Student: The target is an SH3 domain-containing protein from Streptomyces: MGAGIATAPTASAASLPKSCIPAYGVPNKATEAVNLRSGPGTKYKSLGILSKGTRFTPSCMTKGASWLYGKVGNGPNKGKNGWVYGAYMKQAV

The starting nanobody, numbered sequentially along its chain, is: QVQLQESGGGLVQPGGSLRLSCAASGSISSINAMGWYRQTPGNQRELVATITNDGEAQYADSLKGRFTISRENAENTVYLQMNSLKPEDTAIYYCKYKSFRYFGLFKDYWGQGTQVTVSS

The predicted pose of the binder on its target:
Amino acid sequence: MGAGIATAPTASAASLPKSCIPAYGVPNKATEAVNLRSGPGTKYKSLGILSKGTRFTPSCMTKGASWLYGKVGNGPNKGKNGWVYGAYMKQAV
Amino acid sequence: QVQLQESGGGLVQPGGSLRLSCAASGSISSINAMGWYRQTPGNQRELVATITNDGEAQYADSLKGRFTISRENAENTVYLQMNSLKPEDTAIYYCKYKSFRYFGLFKDYWGQGTQVTVSS
């Protein structure tokens, strides 16, 4: 279990969710409380809630950027990967 | 630069309806989202609804399906249909435009706001 494989944070395009368009990996933050979801849509299970201000670094997005896939940067959900509604995200800084 | 022009606010009786419009012009990005926020004196702006240019909409949980957001992409215009209005819906309603930019995912632009007053 432990620290097994040294993680390669930039998963190749082959390891990204299908139909996910690579995005620039600049840090973002949540502008609203937002669900971190298992897939790109409100029908997908919530893995947790990111409070306003939580950092999130997207690695890819759906074609219209409605949903961003990436990694949570801080807070109770730090380190989790998942999908967030893109309109609730803002570039950090 | 993006400019936002809001319209459709006003005075309405409880139970009534209003439709807000907001047209975006200027440097319109191919990937964007538009939405509505509202603000009462002494409080922070609160989310009402957003919609991406793909048509994916999200609403504040507290709105019991009384509000519907839609958009017309050819004119970069977003609408908020507000039904069954209540006195607590009285607020300044602001249009927001989020552009997706090269190297940064978002840049936010805000309208000047339009007053909605629901008399009681």

Tutor: All structures and binding effects here are computed; none comes from measurement.

Student: Does the first round, Ile31Asp + Thr50Trp in CDR1 and CDR2, weaken or strengthen the binder's grip?

Tutor: The start has no reliable placement on the target, so neither old residue has known partners. The predicted grip weakens. The variant's placement is uncertain too, leaving no contacts to explain why, and the start remains the current lead.

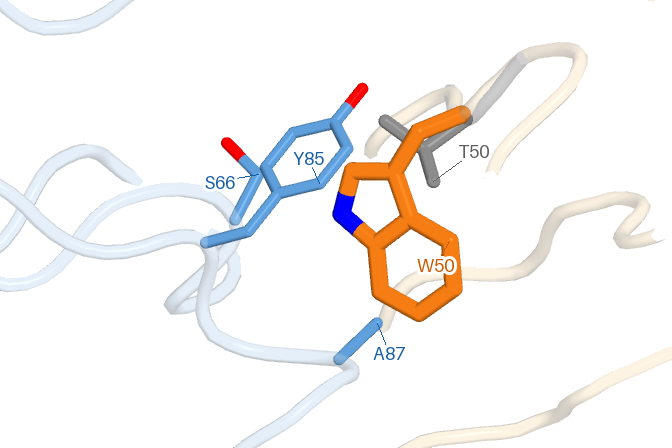
Thr50Trp near target Ser66, Tyr85 and Ala87, with the old binder overlaid on the new pose (throughout, old side chains are gray, new ones orange and target residues blue). These views use one predicted model apiece and draw its polar contacts as dashes; the text goes by what most predictions agree on, which may be fewer bonds.

Student: If I introduce Ile31Thr + Ala33Ser + Tyr59Phe + Tyr102Leu, spread over the CDRs and again without known partners, does binding go down?

Tutor: Yes, predicted binding drops. The binder still fails to settle, so the cause is unclear, and we keep the start.

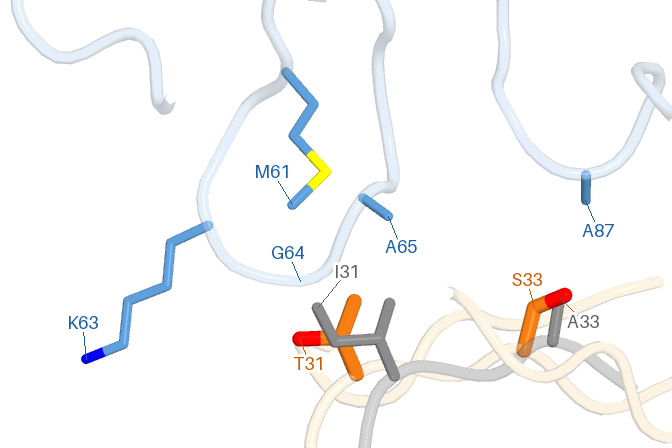
Ile31Thr and Ala33Ser near target Met61, Gly64 and Ala65.

Student: Tell me if Phe103Tyr + Gly104Leu + Leu105Gly + Phe106Trp, in CDR3 of the unplaced start, compromises binding.

Tutor: It doesn't; predicted binding strengthens, making this the current lead. A defined pose appears. Binder Tyr103 rests on target Tyr24, and Leu104 grazes target Val26 and Gln91. Trp106 lies against target Ala65 and Met89 and forms a backbone-to-backbone hydrogen bond with Gln91. Gly105 has no steady partner but may let the loop bend into place, though no mutation can be credited alone.

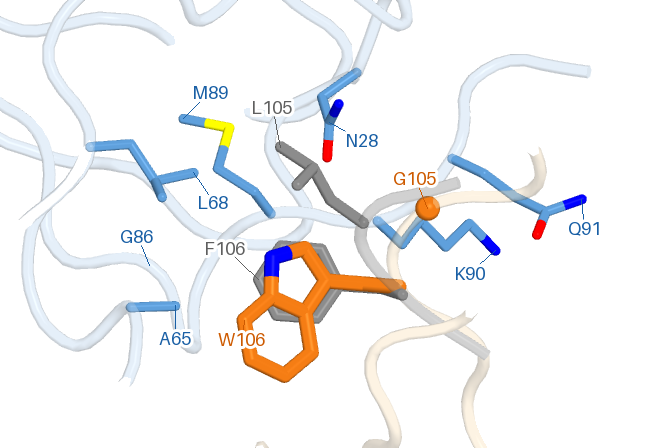
Phe106Trp and Leu105Gly near target Ala65, Met89 and Gln91.

Student: Binder Lys98 touches target Ala87 and hydrogen-bonds to the Met89 backbone, while Leu104 has only those light contacts. What does Lys98Leu + Leu104Gly do to the grip?

Tutor: It strengthens the predicted grip, and both are carried forward. Leu98 stays against target Ala87, and Gly104 brushes Gln91. Binder Asp108 gains a salt bridge with target Lys90, although Trp106 loses its Met89 contact and Gln91 bond. Removing a positive charge near target Lys90 may help.

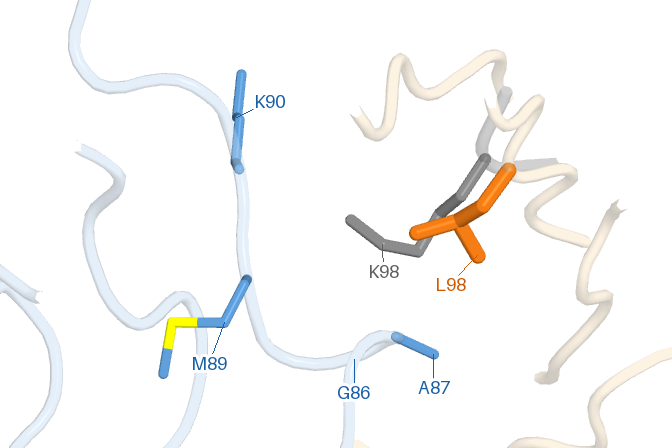
Lys98Leu near target Ala87, Met89 and Lys90.

Student: Binder Gln58 in CDR2 lies against target Tyr85 and Tyr88, and Gly105 skims Tyr24. Does binding fall with Gln58Phe + Gly105Leu?

Tutor: Yes, predicted binding falls sharply, and the current lead stays. The pose becomes unreliable. Phenylalanine may crowd the target's tyrosines, or leucine may restrict a turn that needs glycine.

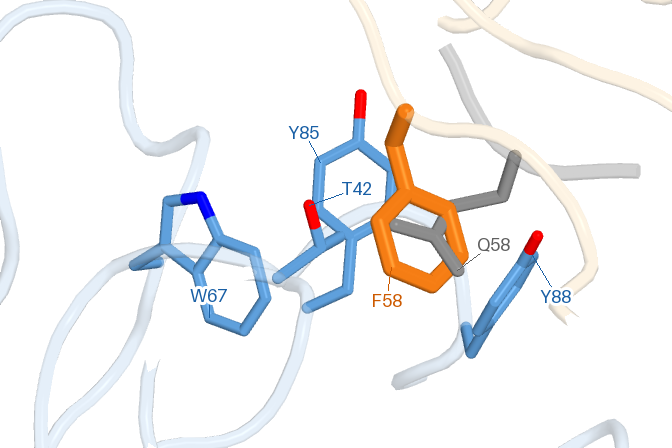
Gln58Phe near target Trp67, Tyr85 and Tyr88.

Student: Does Ala33Leu + Thr52Ser + Tyr102Met + Asp108Asn compromise binding?

Tutor: Binder Ala33 grazes target Ala87. Thr52 touches target Ser66 and Tyr85, hydrogen-bonding to the serine. Tyr102 bonds to the target's Pro22 backbone and touches Met61, and Asp108 pairs with Lys90. Predicted binding is badly compromised, so we keep the current lead. No clear pose survives. Losing the salt bridge's negative charge is one of several possible causes.

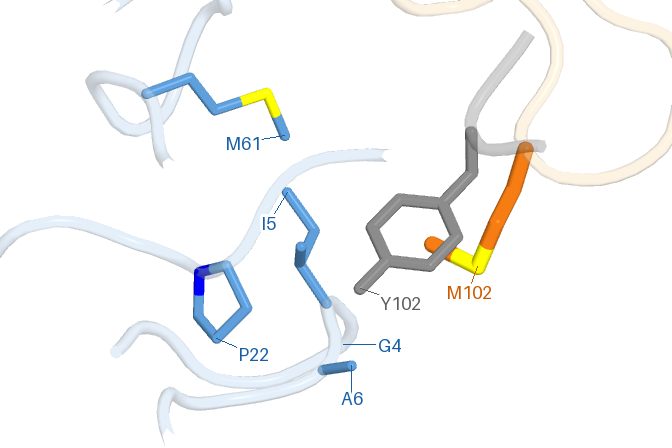
Tyr102Met near target Pro22 and Met61, overlaid on the earlier pose.

Student: Binder Thr50 sits against target Tyr85 and bonds to it through its backbone, with Thr52 nearby on Ser66. Is the grip weaker or stronger with Thr50Lys + Thr52Asp?

Tutor: Far weaker in the prediction, so neither is kept. The placement is no longer dependable. A surface shared by a tyrosine ring and a serine probably suits small, neutral threonines better than charges that must shed water.

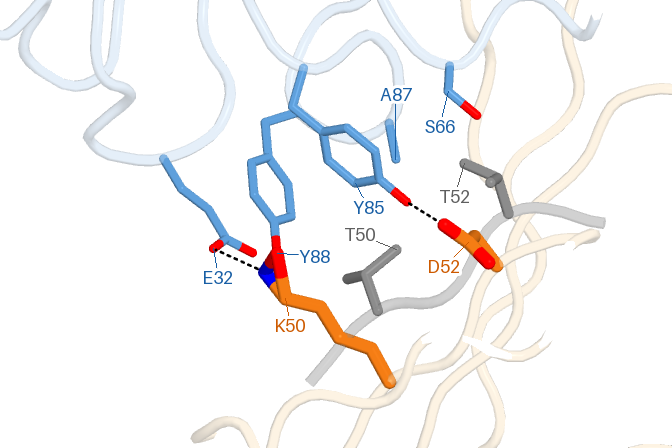
Thr50Lys and Thr52Asp near target Ser66 and Tyr85.

Student: Binder Tyr102 contacts target Pro22 and Met61. Trp106 covers target Ala65 and Gly86, bonding to the Gly86 backbone. If I introduce Tyr102Arg + Trp106Phe, does binding go down?

Tutor: No, predicted binding goes up, giving a new current lead. Arg102 only skims target Ala23 and Tyr24, but Phe106 keeps Ala65 and Gly86 and recovers the backbone bond with Gln91. Binder Ile31 reaches target Ala65, and Thr50 trades packing on Tyr85 for another hydrogen bond to it. Binder Tyr37 and Gln58 lose contact with target Glu32 and Tyr88, respectively. The smaller ring may seat CDR3 better.

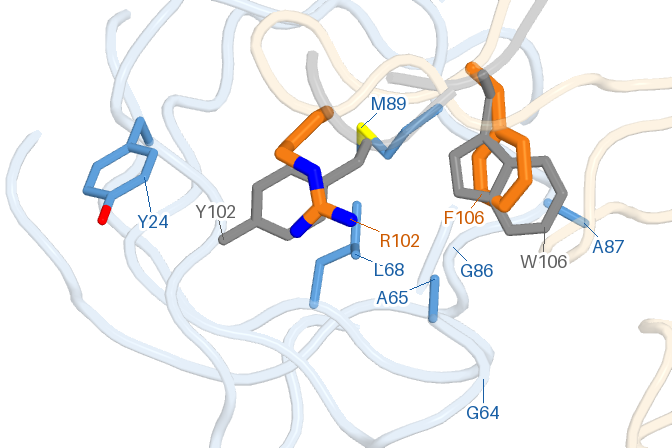
Trp106Phe and Tyr102Arg near target Tyr24, Ala65 and Gly86.

Student: Binder Asn53 brushes target Gly64, Leu98 brushes Ala87 and Met89, and Phe100 leans on Met61. Tell me if Asn53Asp + Leu98Ile + Phe100Leu compromises binding.

Tutor: Yes, predicted binding suffers heavily, and the current lead stands. The pose turns uncertain. Methionine packs well against aromatic rings, so losing Phe100 could matter, but so could the new charge or branching.

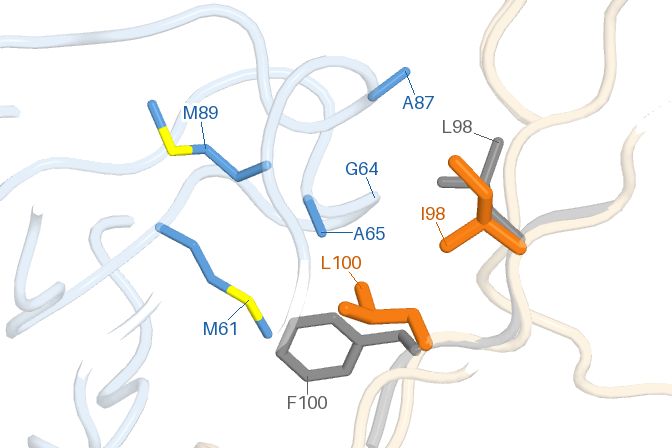
Phe100Leu and Leu98Ile near target Met61 and Ala87, overlaid on the earlier pose.

Student: With binder Gln58 on target Tyr85, and Phe106 on Ala65, Gly86 and Gln91, does Gln58Ile + Phe106Leu loosen or tighten the grip?

Tutor: It loosens the modelled grip greatly, so both are discarded. The binder has no settled position. Leucine may cover the target's small residues less well than a flat ring, though Ile58 could equally be responsible.

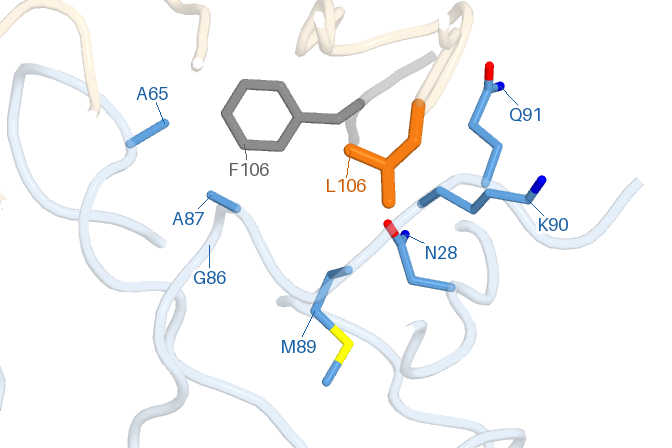
Phe106Leu near target Ala65, Gly86 and Gln91, overlaid on the earlier pose.

Student: Binder Gly104 makes only glancing contact with target Val26 and Gln91. Does Gly104Ser lower binding?

Tutor: No, it raises predicted binding and joins the current lead. Ser104 nestles against target Gln91 and hydrogen-bonds to it, while its backbone bonds to Asn28. Binder Ile31 loses target Ala65. Serine apparently satisfies this polar edge while adding little bulk.

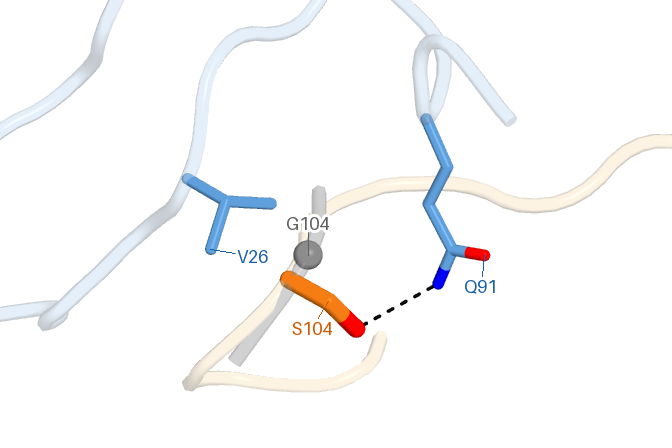
Gly104Ser near target Val26 and Gln91.

Student: Binder Phe106 still covers target Ala65 and Gly86, with its backbone bonded to Gln91. Does Phe106Trp alone compromise binding?

Tutor: Yes, severely in the prediction, so phenylalanine stays. Trp106 keeps the packing but swaps the Gln91 bond for one to the target's Gly86 backbone. Binder Thr50 trades a hydrogen bond with target Tyr85 for packing, and Glu56 reaches Trp67. The larger ring probably displaces this loop's backbone. That depends on context, since tryptophan makes the Gln91 bond in round three.

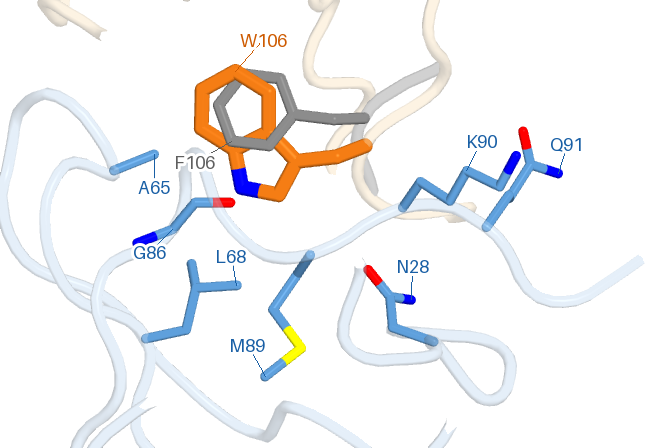
Phe106Trp near target Ala65, Gly86 and Gln91.

Student: Binder Arg102 now hydrogen-bonds to the target's Pro22 backbone. Does Arg102Tyr weaken or strengthen the grip?

Tutor: Neither; the predicted grip is essentially unchanged, and the current lead keeps arginine. Tyr102 retains the bond and adds packing against target Pro22 and Met61. Either side chain can donate a hydrogen bond, which may make them interchangeable here.

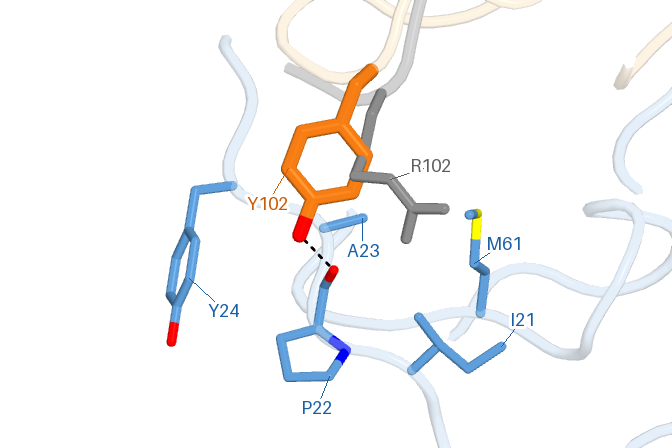
Arg102Tyr near target Pro22 and Met61.

Student: Binder Phe100 rests on target Met61 and Ala65, while Ser104 and Phe106 both bond to Gln91. With Phe100Tyr + Ser104Asn + Phe106Trp, does binding go down?

Tutor: Yes, predicted binding drops steeply, and none is kept. Tyr100 preserves its contacts, but Asn104 merely grazes target Gln91. Trp106 adds target Met89 yet again bonds to Gly86 instead of Gln91, and binder Glu56 reaches Trp67. Tryptophan alone is already costly, so the other mutations cannot be judged.

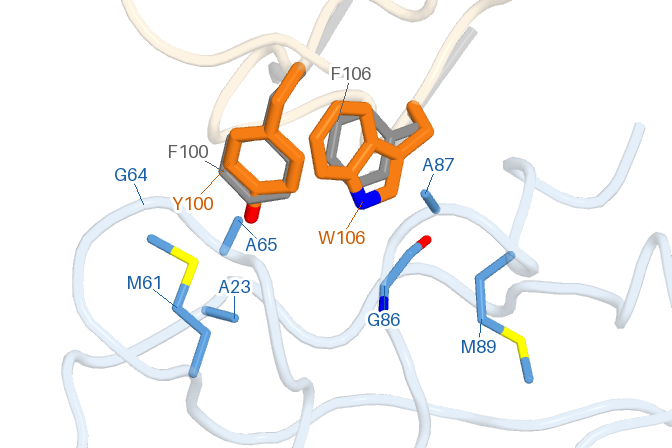
Phe106Trp and Phe100Tyr near target Met61, Ala65 and Gly86.

Student: Binder Ala57 lightly touches target Tyr85, Arg102 bonds to Pro22, and Tyr103 skims Tyr24 and Val26. Tell me if Ala57Ile + Arg102Tyr + Tyr103Thr compromises binding.

Tutor: It doesn't; predicted binding improves, and all three enter the current lead. Ile57 and Thr103 keep the same faint contacts, while Tyr102 rests on target Met61 without the Pro22 bond. Arg102Tyr alone is neutral, which points to the other mutations or the combination, but the contacts don't explain the gain.

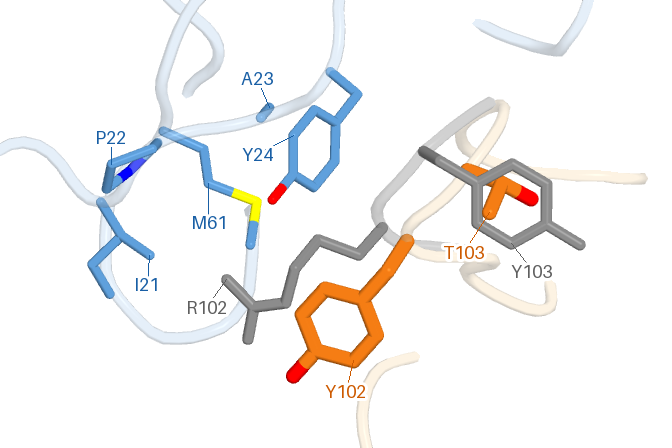
Arg102Tyr and Tyr103Thr near target Pro22, Tyr24 and Met61.

Student: Binder Thr50 lies against target Tyr85, bonding through both backbone and side chain. What does Thr50Lys alone do to the grip?

Tutor: It greatly weakens the predicted grip, so threonine stays. The pose becomes doubtful. A long, charged lysine probably cannot fit where threonine's short hydroxyl meets the target's tyrosine.

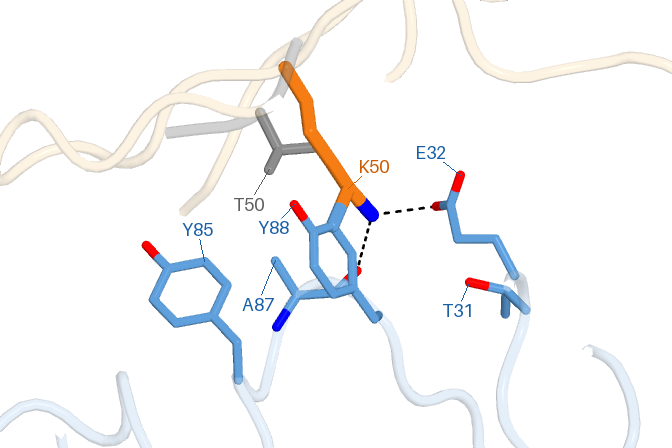
Thr50Lys near target Glu32, Tyr85 and Tyr88.

Student: Binder Thr52 and Asp54 both hydrogen-bond to target Ser66, and Lys96, at the base of CDR3, brushes target Thr31. Does binding fall with Thr52Ile + Asp54Asn + Lys96Arg?

Tutor: Yes, predicted binding falls a long way, leaving the current lead in place. No trustworthy pose remains. Isoleucine lacks threonine's hydroxyl and asparagine is a weaker acceptor than aspartate, so the hold on target Ser66 may fail, though Arg96 could also contribute.

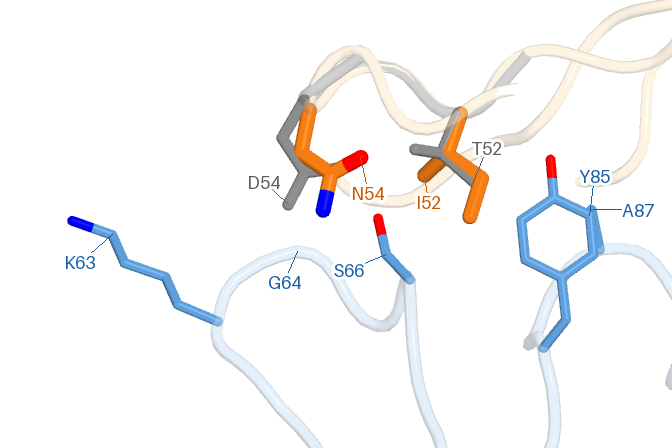
Thr52Ile and Asp54Asn near target Ser66 and Tyr85, overlaid on the earlier pose.

Student: Binder Gly105 grazes target Asn28 and Gln91, and Phe106 holds its place on Ala65 and Gly86. Is binding compromised by Gly105Asp + Phe106Ile?

Tutor: Yes, strongly in the prediction, and neither is kept. The binder loses its defined placement. Giving up glycine's flexibility or phenylalanine's flat ring could each unseat the loop.

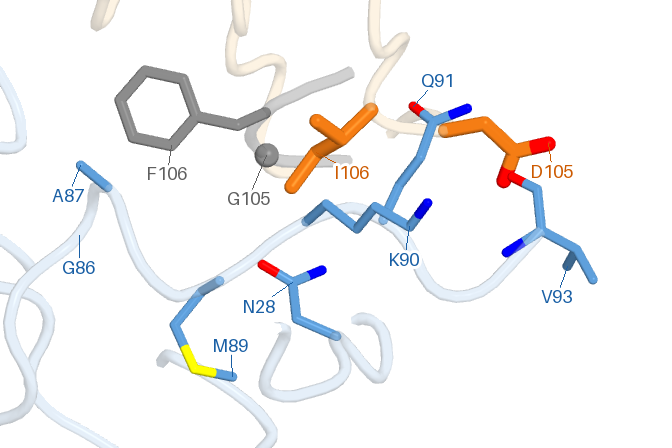
Phe106Ile and Gly105Asp near target Asn28, Gly86 and Gln91, overlaid on the earlier pose.

Student: Binder Lys96 has just that light contact with target Thr31. Does Lys96Gln weaken or strengthen the grip?

Tutor: It weakens the predicted grip sharply, so lysine stays. The pose is again unreliable. So faint a contact doesn't explain this; lysine might support the shape of CDR3.

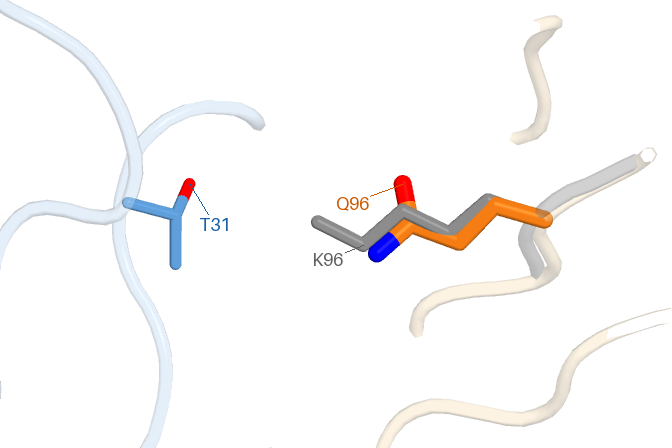
Lys96Gln near target Thr31, overlaid on the earlier pose.

Student: Which design comes out best overall?

Tutor: The one from round fifteen, with a confident modelled interface and far better predicted binding than the start. Its net changes are Ala57Ile + Lys98Leu + Phe103Thr + Gly104Ser + Leu105Gly, giving: QVQLQESGGGLVQPGGSLRLSCAASGSISSINAMGWYRQTPGNQRELVATITNDGEIQYADSLKGRFTISRENAENTVYLQMNSLKPEDTAIYYCKYLSFRYTSGFKDYWGQGTQVTVSS

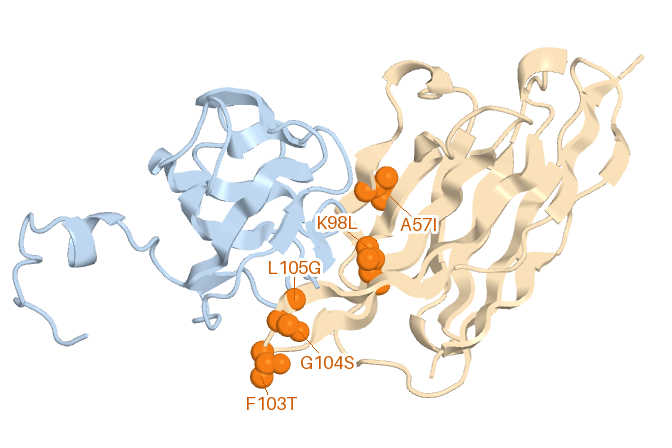
The final complex, with the target pale blue, the binder pale orange and side chains that differ from the start as orange spheres.

Student: What does this target want from a binder?

Tutor: The predictions favor short polar residues in CDR2: Thr50 on target Tyr85, and Thr52 and Asp54 bonded to target Ser66. Around them, binder Glu56 and Gln58 rest against target Trp67, Tyr85 and Tyr88, while framework Tyr37 and Leu47 meet target Glu32.

In CDR3 they favor hydrophobic cover: Leu98 on target Ala87, Phe100 on Met61 and Ala65, and Phe106 on Ala65 and Gly86. The polar edge suits a small serine at binder position 104, which joins the Phe106 backbone in holding target Gln91, and an acidic Asp108 opposite target Lys90. Binder position 102 accepts tyrosine or arginine.

The clearest things to avoid, each predicted to be costly alone, are lysine at binder position 50, glutamine at 96 and, in this loop, tryptophan at 106. Replacing binder Thr52, Gln58 or Gly105, or putting an aliphatic residue at 100 or 106, also fares poorly, but that evidence comes only from combined mutations.